# Reviewing a nanobody against a bacterial Roadblock/LAMTOR2 protein

The target is a bacterial Roadblock/LAMTOR2 domain-containing protein. Its site combines a helical surface rich in small side chains with a neighboring loop that carries acidic and hydrophobic residues.

Target sequence: MTEIQKILAEFTNIEGVHTACLVGRDGFLLDSLARAGIDSEMIGAIASSGFGSAESMGNQLGQGDLRMTMFEFANGPVMFAPVGEEAFLVIVADQETNLGWIRISIKKNSKKIQQVAAL

The starting binder, a 120-residue nanobody (VHH): EVQLVESGGGVVQPGGSLRLSCAASGFTSSNYAMYWYRQAAGIERELIASISSSGRTRYVDSVKGRFTISRDNSENTMYLQMNSLRAEDTGLYYCAAIEVRRGYPPQFYWGQGTLVTVSS

This is the structural model for those sequences.
């Protein structure tokens, strides 16, 4: 496993979390740990559009920098969080996951990922 | 209209080298990721190397240490330097790029491919 993947494993070790990706704002997949059958390259590209839109919304509303976005879908949440200025995390989980635990892990690991990925 | 045009394919002996180019046009900025895929006979097209707009790279294991992806954003051109070529590297090599825009689905663009044949 890469050094980035070792940190991503801290997310996939949370019950219900099955996918964690580090994605550039240009849609480039920097690294991932993904459930079989998931096209991480395509997910990175789609997530980049959504992440950029969320940032624009916060800016337009005067809310400052984006810290985290969560989409609740029928089968579970998808969460985005920035990592430095050029990348963001994508965390995908089942319905029964602990959102608080994921949020804590994002805060714990964001700078570590940034340093290891040289962001 | 976005266009990707590959060049540099040809016939080379095992152990040889080849450099592929992909000229991109029609993008409004340099903020897009680029990719090399290959397709061997009887196999689905596979990603082999990728490069971010800032020059970060990823490779599949089968080409690590032998292939080098690079880009020149001032010329909107991506390259693939292929060294220590093997028979199993034979195939059609495709350039691809992704365009990401806020509020829109991402767009993948593909070139037509350039043929690389590694044989004695």
């Amino acid at each position: 496993m890469t050094e980035i993947q070792k940190i991503l494993a801290e997310f996939t070790n949370i019950e219900g979390v099955h996918t964690a990706c580090l994605v550039g704002r240009d849609g480039f997949l920097l690294d991932s740990l993904a459930r079989a059958g998931i096209d991480s390259e395509m997910i990175g590209a789609i997530a980049s559009s959504g992440f950029g839109s969320a940032e624009s919304m916060g800016n337009q509303l005067g809310q400052g920098d984006l810290r985290m976005t969560m989409f609740e879908f029928a089968n579970g949440p998808v969460m985005f969080a920035p990592v430095g200025e050029e990348a963001f995390l994508v965390i995908v989980a089942d319905q029964e996951t602990n959102l608080g635990w994921i949020r804590i892990s994002i805060k714990k690991n964001s700078k570590k990922i940034q340093q290891v990925a040289a962001l | 209209e976005v266009q990707l045009v590959e060049s540099g394919g040809g016939v080379v002996q095992p152990g040889g080298s080849l450099r592929l180019s992909c000229a991109a046009s029609g993008f409004t900025s340099s903020n897009y990721a680029m990719y090399w895929y290959r397709q061997a006979a009887g196999i689905e097209r596979e990603l082999i190397a990728s490069i971010s707009s800032s020059g970060r790279t990823r490779y599949v294991d089968s080409v690590k240490g032998r292939f080098t992806i690079s880009r020149d954003n001032s010329e909107n051109t991506m390259y693939l330097q292929m060294n220590s070529l093997r028979a199993e590297d034979t195939g059609l090599y495709y350039c691809a790029a992704i365009e990401v825009r806020r509020g829109y689905p991402p767009q993948f663009y593909w070139g037509q491919g350039t043929l690389v044949t590694v044989s004695s």

Numbering is sequential along each chain, not by an antibody scheme. At the start, the binder's A33, S50, S52 and R58 gather around target F28 in the loop, while CDR3 lies along the helical surface from target A45 to S56.

Nothing here is measured in a lab: structures and outcomes alike are computed predictions. Each candidate is compared with the parent sequence, meaning the best design up to that point.

## S52T

Binder S52, in CDR2, rests against target F28. With S52T, the complex is predicted to form about as readily, and the parent sequence stays.

Threonine keeps that contact, but the pose shifts. Among other changes, binder S53 loses its hydrogen bonds to target D26, while binder N31 gains one to that residue's backbone. The gains and losses may cancel.

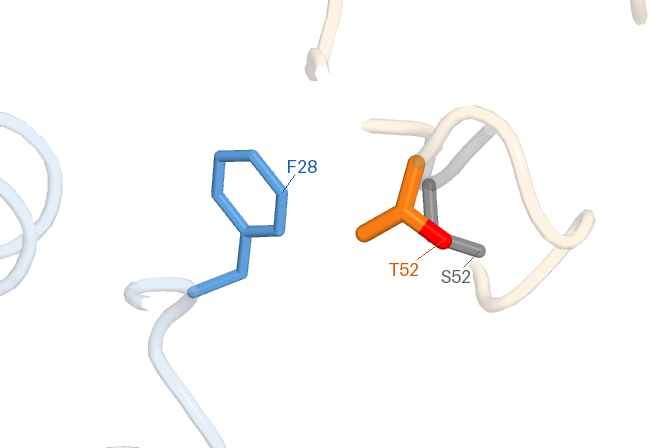
S52T beside target F28, with the old binder laid onto the new pose, the old side chain gray, the new one orange and the target blue. Throughout, dashed lines are the polar contacts of just the one model drawn; the description keeps to bonds found in a majority of the models.

## S54R and R102V

Binder S54, in CDR2, has no stable contact, while R102, in CDR3, lies against target G52 and hydrogen-bonds to target S56. Together, S54R and R102V boost predicted affinity, and both are carried forward.

R54 forms a salt bridge with target E86. V102 gives up the hydrogen bond and sits against target G52 and S53. Either the new charge pair or a compact side chain on the helix could explain the gain, and neither is tested alone.

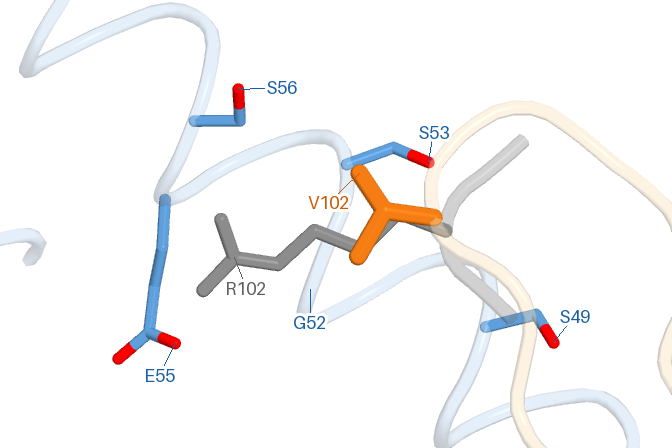
R102V with target S49, G52, S53, E55 and S56.

## Y35F and S52T

Binder Y35, in CDR1, only grazes target G27, F28 and E41, and binder S52 contacts target F28. With Y35F and S52T, binding is expected to fall far below that of the parent sequence, so the pair is dropped.

No reliable pose emerges, leaving no contacts to interpret. S52T alone makes little difference in the starting design, which casts suspicion on removing the tyrosine hydroxyl, but the combination could also be responsible.

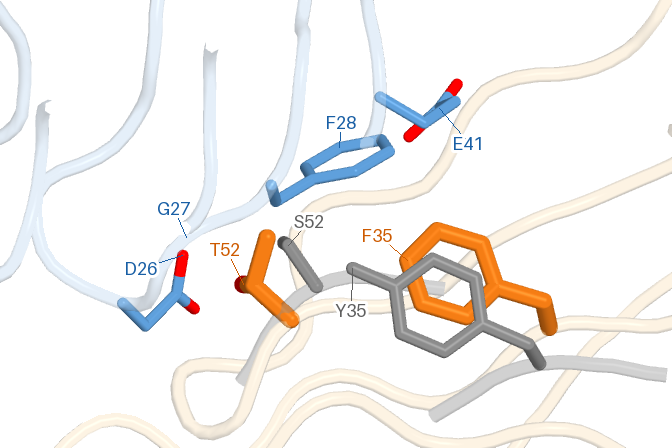
Y35F and S52T with target D26, G27, F28 and E41.

## S50V

Binder S50, in CDR2, also sits against target F28. If it becomes valine, the complex is predicted to form less readily, so serine stays.

V50 still meets target F28, but other contacts rearrange: binder R58 leaves target L30 and hydrogen-bonds to the backbone of target L29, and binder F108 loses target M42. A branched side chain may crowd this spot enough to disturb the fit.

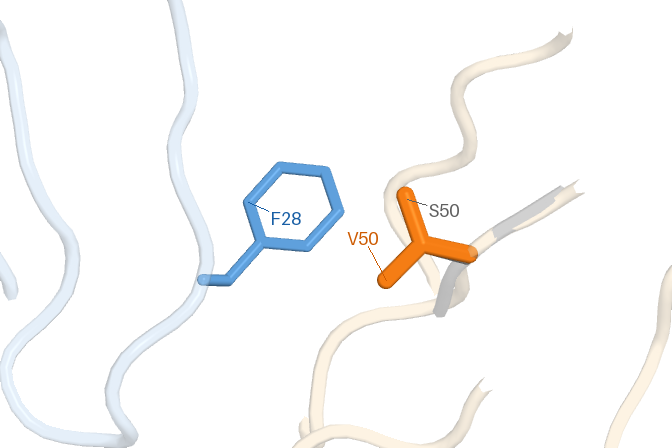
S50V beside target F28.

## G103P and Y104E

In CDR3, the backbones of G103 and Y104 hydrogen-bond to target S53 and S49, respectively. The G103P and Y104E substitutions compromise predicted affinity and are not kept.

P103 only brushes target S53, E104 retains its backbone bond, and binder V100 loses contact with target S49. Proline restricts the backbone and lacks an amide hydrogen, which could explain the lost bond, although the glutamate may also contribute to the decline.

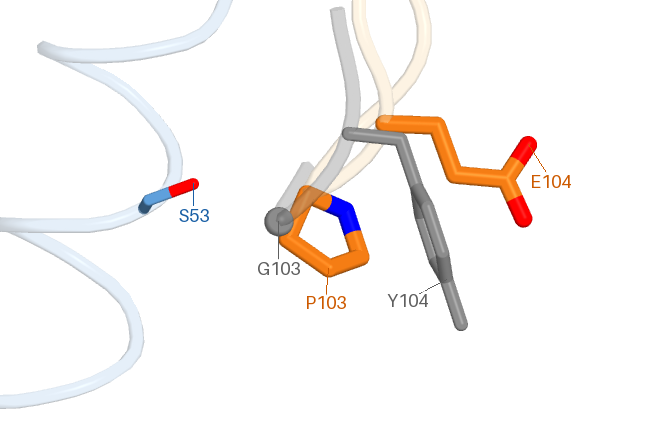
G103P and Y104E with target S53.

## A33I

Binder A33, in CDR1, presents a methyl group to target F28. With A33I, binding is expected to increase, and isoleucine joins the parent sequence.

I33 covers target G27 as well as F28, and binder Y35 and R56 settle against target E41 and F28, respectively. Target D26 loses its bonds to binder S53 but gains a backbone hydrogen bond with binder N31. The larger side chain probably fills space that alanine leaves beside the loop.

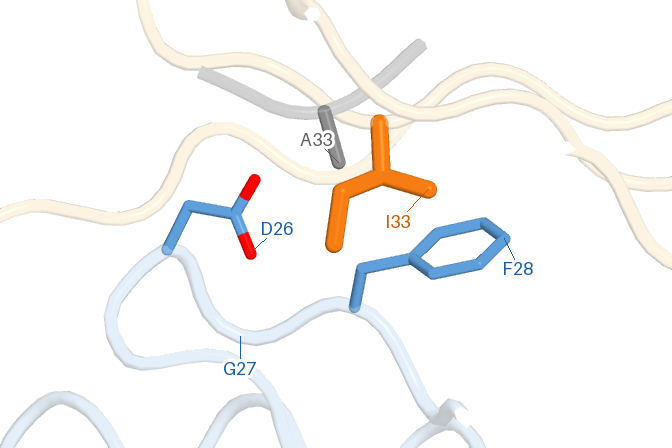
A33I with target D26, G27 and F28.

## F108R

Binder F108, in CDR3, leans on target M42. If it becomes arginine, the complex is predicted to form far more readily, and F108R is carried forward.

R108 keeps the methionine contact and adds a salt bridge to target D39. Binder P106 also reaches target M42, while binder I98 leaves target A45. Arginine seems to suit this mixed patch because its aliphatic stem can lie on methionine while its charged tip pairs with aspartate.

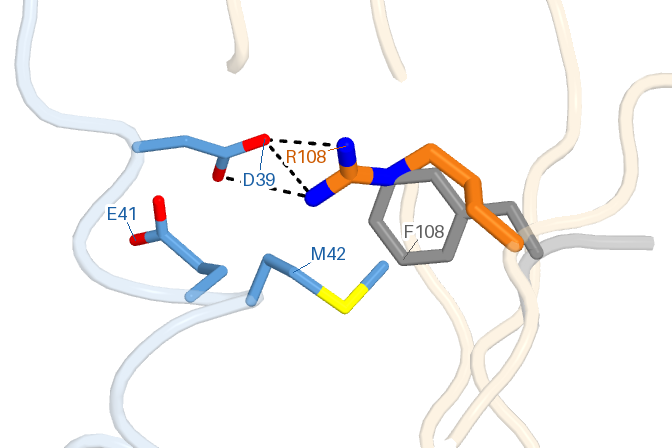
F108R with target D39, E41 and M42.

## I33L

Binder I33 contacts target G27 and F28. The I33L substitution leaves predicted affinity about the same, so isoleucine remains.

Leucine touches the same residues, suggesting that the position of the branch matters little. The salt bridge from binder R54 to target E86, absent in the current parent sequence, reappears without a clear benefit.

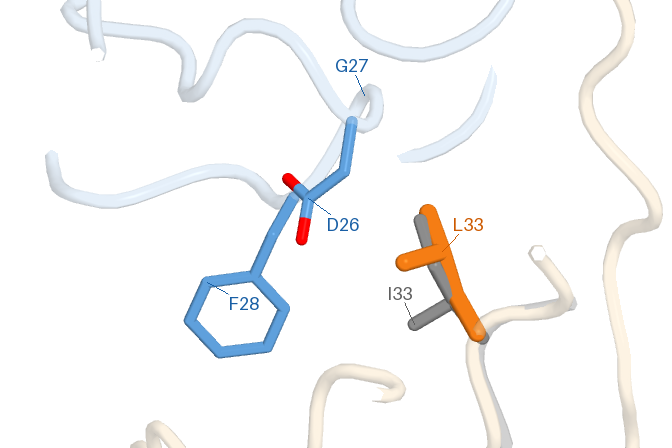
I33L with target D26, G27 and F28.

## I33T

This candidate replaces binder I33, which lies over target G27 and F28, with the smaller, more polar threonine. Binding is expected to stay level, and the parent sequence is unchanged.

T33 touches target F28 but not G27, so the glycine contact appears dispensable. Isoleucine, leucine and threonine all offer the aromatic ring more bulk than alanine does, which may be what counts.

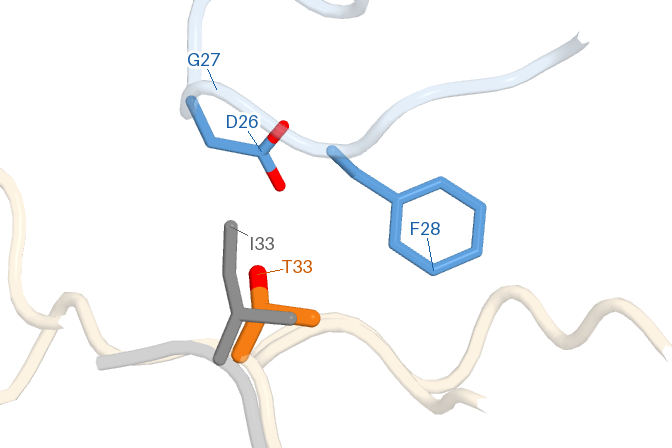
I33T with target D26, G27 and F28.

## V100W

Binder V100, in CDR3, now rests on target A45. With V100W, the complex is predicted to form less readily, so valine stays.

Tryptophan reaches target D26, G27 and A45, and hydrogen-bonds to target S49 and the A45 backbone. However, binder N31 and R101 lose their hydrogen bonds to target D26 and S49, respectively, and binder V102 leaves target G52. The large ring appears to win its contacts by displacing others.

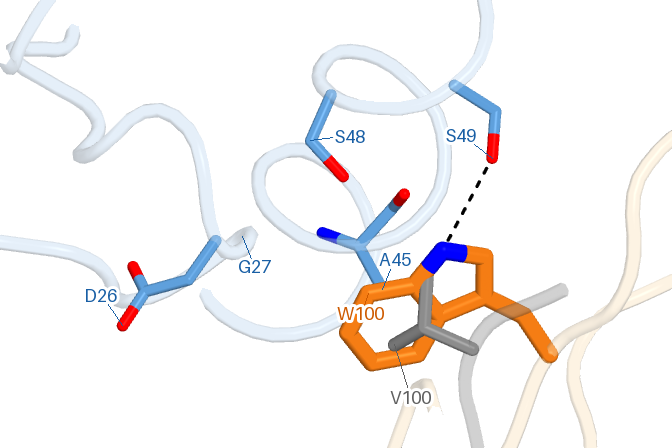
V100W with target D26, G27, A45, S48 and S49, with the old binder laid onto the new pose.

## V102T

Binder V102 sits over target G52 on the helical surface. The V102T substitution is predicted to leave affinity essentially unchanged and is not adopted.

Threonine makes the same contact. It has nearly the shape of valine, so fit may matter more here than hydrophobicity.

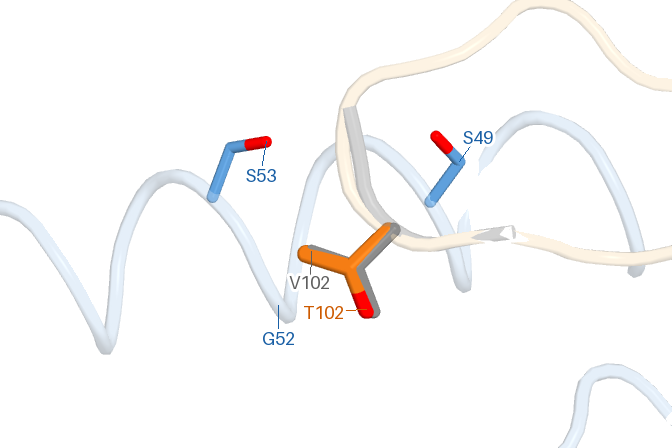
V102T with target S49, G52 and S53.

## Y35K

Binder Y35 lies against target E41. With Y35K, binding is expected to decrease sharply relative to the parent sequence, which keeps its tyrosine.

K35 forms a salt bridge with target E41, and binder G103 gains a backbone hydrogen bond to target S49, so the contacts do not explain the loss. Possibly the charge pair cannot repay the cost of removing the ring and stripping water from lysine.

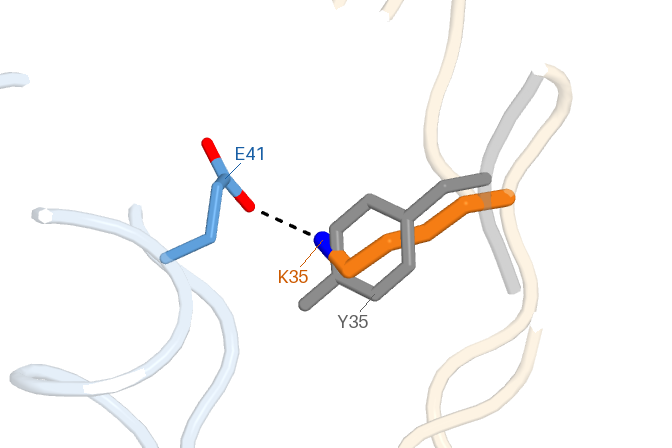
Y35K beside target E41.

## R101G

Binder R101, in CDR3, hydrogen-bonds to target S49 through its backbone. If it becomes glycine, the complex is predicted to form about as readily, and the parent sequence stands.

G101 hardly reaches target S49, and binder V100, V102 and G103 lose contacts along the helix. The arginine side chain seems unnecessary, though the contacts do not show why those losses cost so little.

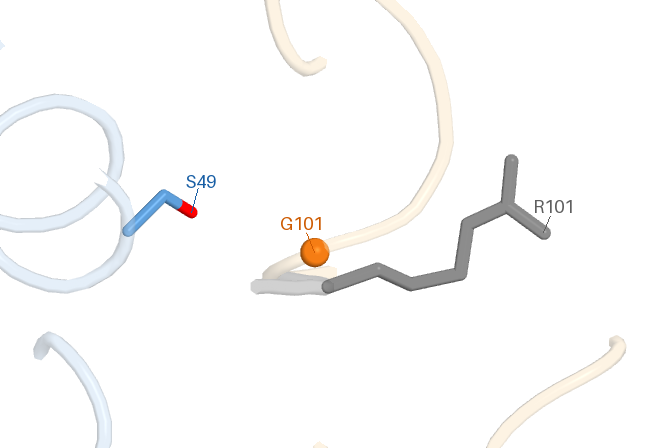
R101G beside target S49.

## I51L and R108L

Binder I51, in CDR2, skims target F28, while binder R108 pairs with target D39 and rests on target M42. Together, I51L and R108L severely compromise predicted affinity, and neither is kept.

L51 remains at the margin. L108 retains the methionine contact but cannot form the salt bridge, and binder P106 loses target M42. The missing charge pair is the likelier cause, in line with F108R, although the two substitutions are not separated.

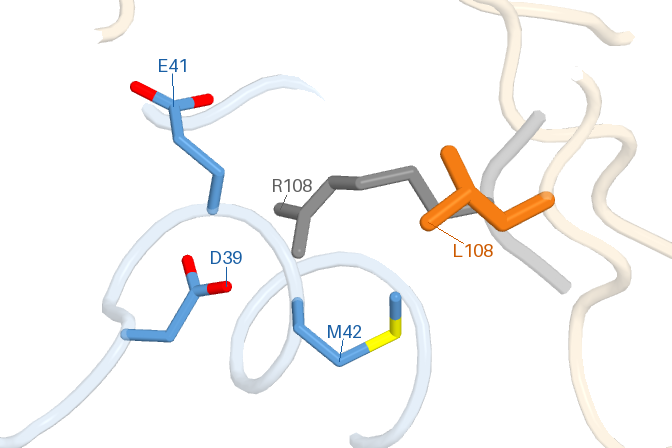
R108L with target D39, E41 and M42.

## R58Y

Binder R58, in CDR2, stretches across target F28, L29 and L30 and forms a salt bridge with target E41. With R58Y, binding is expected to decrease, so arginine stays.

Tyrosine makes only a glancing contact with target F28, and binder S50 loses its hold on that ring, although binder R54 again pairs with target E86. A rigid, neutral ring apparently cannot link the loop and helix as the flexible, charged arginine does.

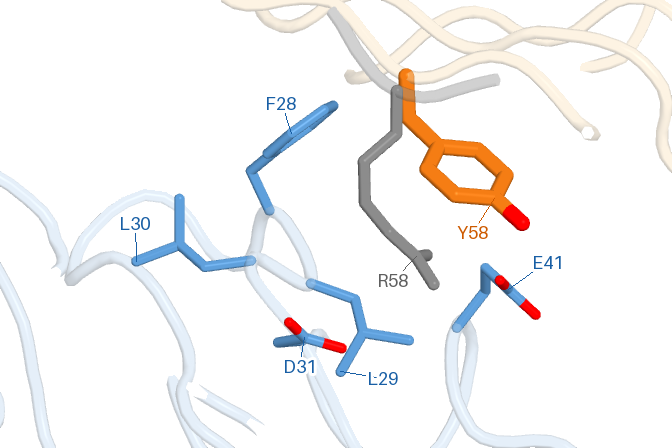
R58Y with target F28, L29, L30, D31 and E41.

## V100I

Binder V100 touches target A45, and isoleucine enlarges it by one carbon. With V100I, the complex is predicted to form about as readily, so valine remains.

I100 reaches target G27 as well as A45, while binder P106 loses target M42. Set beside V100W, this suggests room for a little extra bulk but not for a large ring.

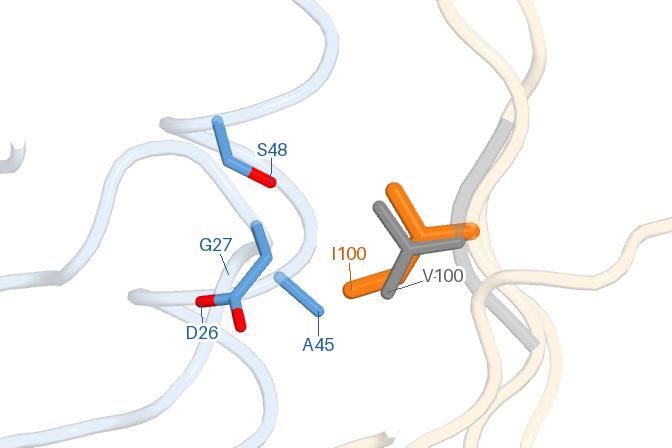
V100I with target D26, G27, A45 and S48.

## Y35R and R108D

Binder Y35 contacts target E41, and binder R108 engages target D39 and M42. The Y35R and R108D substitutions greatly weaken predicted affinity and are dropped.

R35 scarcely meets target E41. D108 still touches target M42, but loses the salt bridge and brings a negative charge near target D39. Charge repulsion and loss of the tyrosine are both plausible causes, and their shares are unknown.

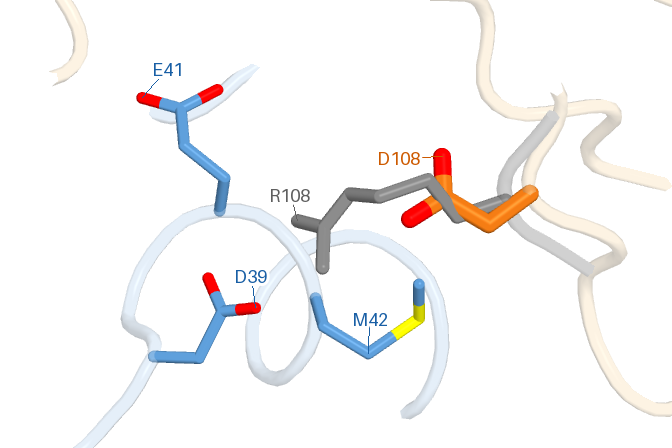
R108D with target D39, E41 and M42.

## Y35R and T57F

Binder Y35 rests on target E41, while T57, in CDR2, only brushes target F28. With Y35R and T57F, binding is expected to drop steeply, and the parent sequence is retained.

Here R35 lies against target E41 and forms a salt bridge with it, while F57 stays peripheral. These contacts do not account for the drop. The resemblance to Y35K points toward loss of the tyrosine, but T57F cannot be excluded.

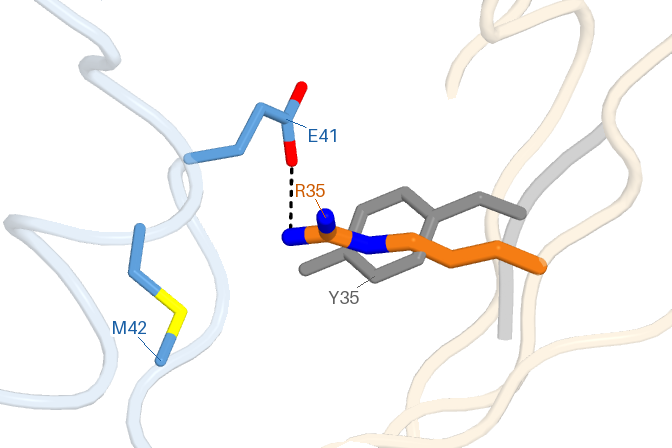
Y35R with target E41 and M42.

## The resulting design

The best design carries A33I, S54R, R102V and F108R. It is predicted to bind far better than the starting nanobody, and its interface is modelled with confidence.

Final sequence: EVQLVESGGGVVQPGGSLRLSCAASGFTSSNYIMYWYRQAAGIERELIASISSRGRTRYVDSVKGRFTISRDNSENTMYLQMNSLRAEDTGLYYCAAIEVRVGYPPQRYWGQGTLVTVSS

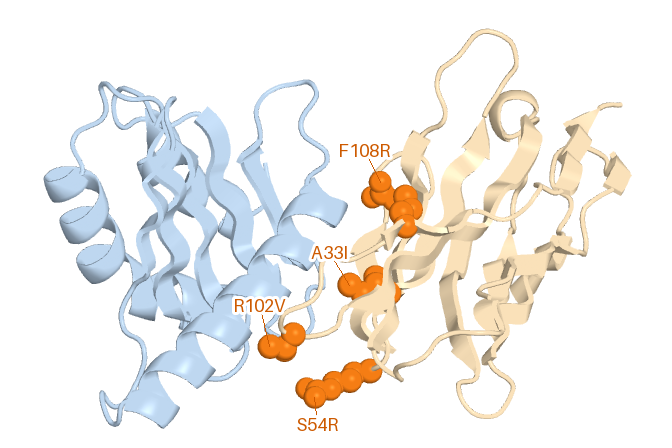
The whole final complex, with the target pale blue, the binder pale orange and the side chains that differ from the start as orange spheres.

## What this target wants from a binder

Around target F28, the predictions favor a close-fitting cluster: a medium-sized side chain at binder position 33 (isoleucine, leucine or threonine), serine rather than valine at 50, and arginine at 58 to span the loop and pair with target E41.

Positive charge is favored selectively. Arginine at binder position 108, meeting target D39 and M42, gives the clearest predicted gain. The case for binder R54 is less certain, since it is never tested alone and its bridge to target E86 comes and goes. At binder position 35 the predictions favor tyrosine: every candidate that replaces it, alone or in a pair, fares far worse, even when a salt bridge to target E41 forms.

Along the helical surface, the favored CDR3 has valine or isoleucine at 100, valine or threonine at 102, P106 against target M42, A45 and I46, and backbone hydrogen bonds to target S49 and S53. The predictions argue against tryptophan at binder position 100, the G103P and Y104E pair, and giving up arginine at 58 or 108. On this surface, an added contact is not by itself a sign of better predicted binding.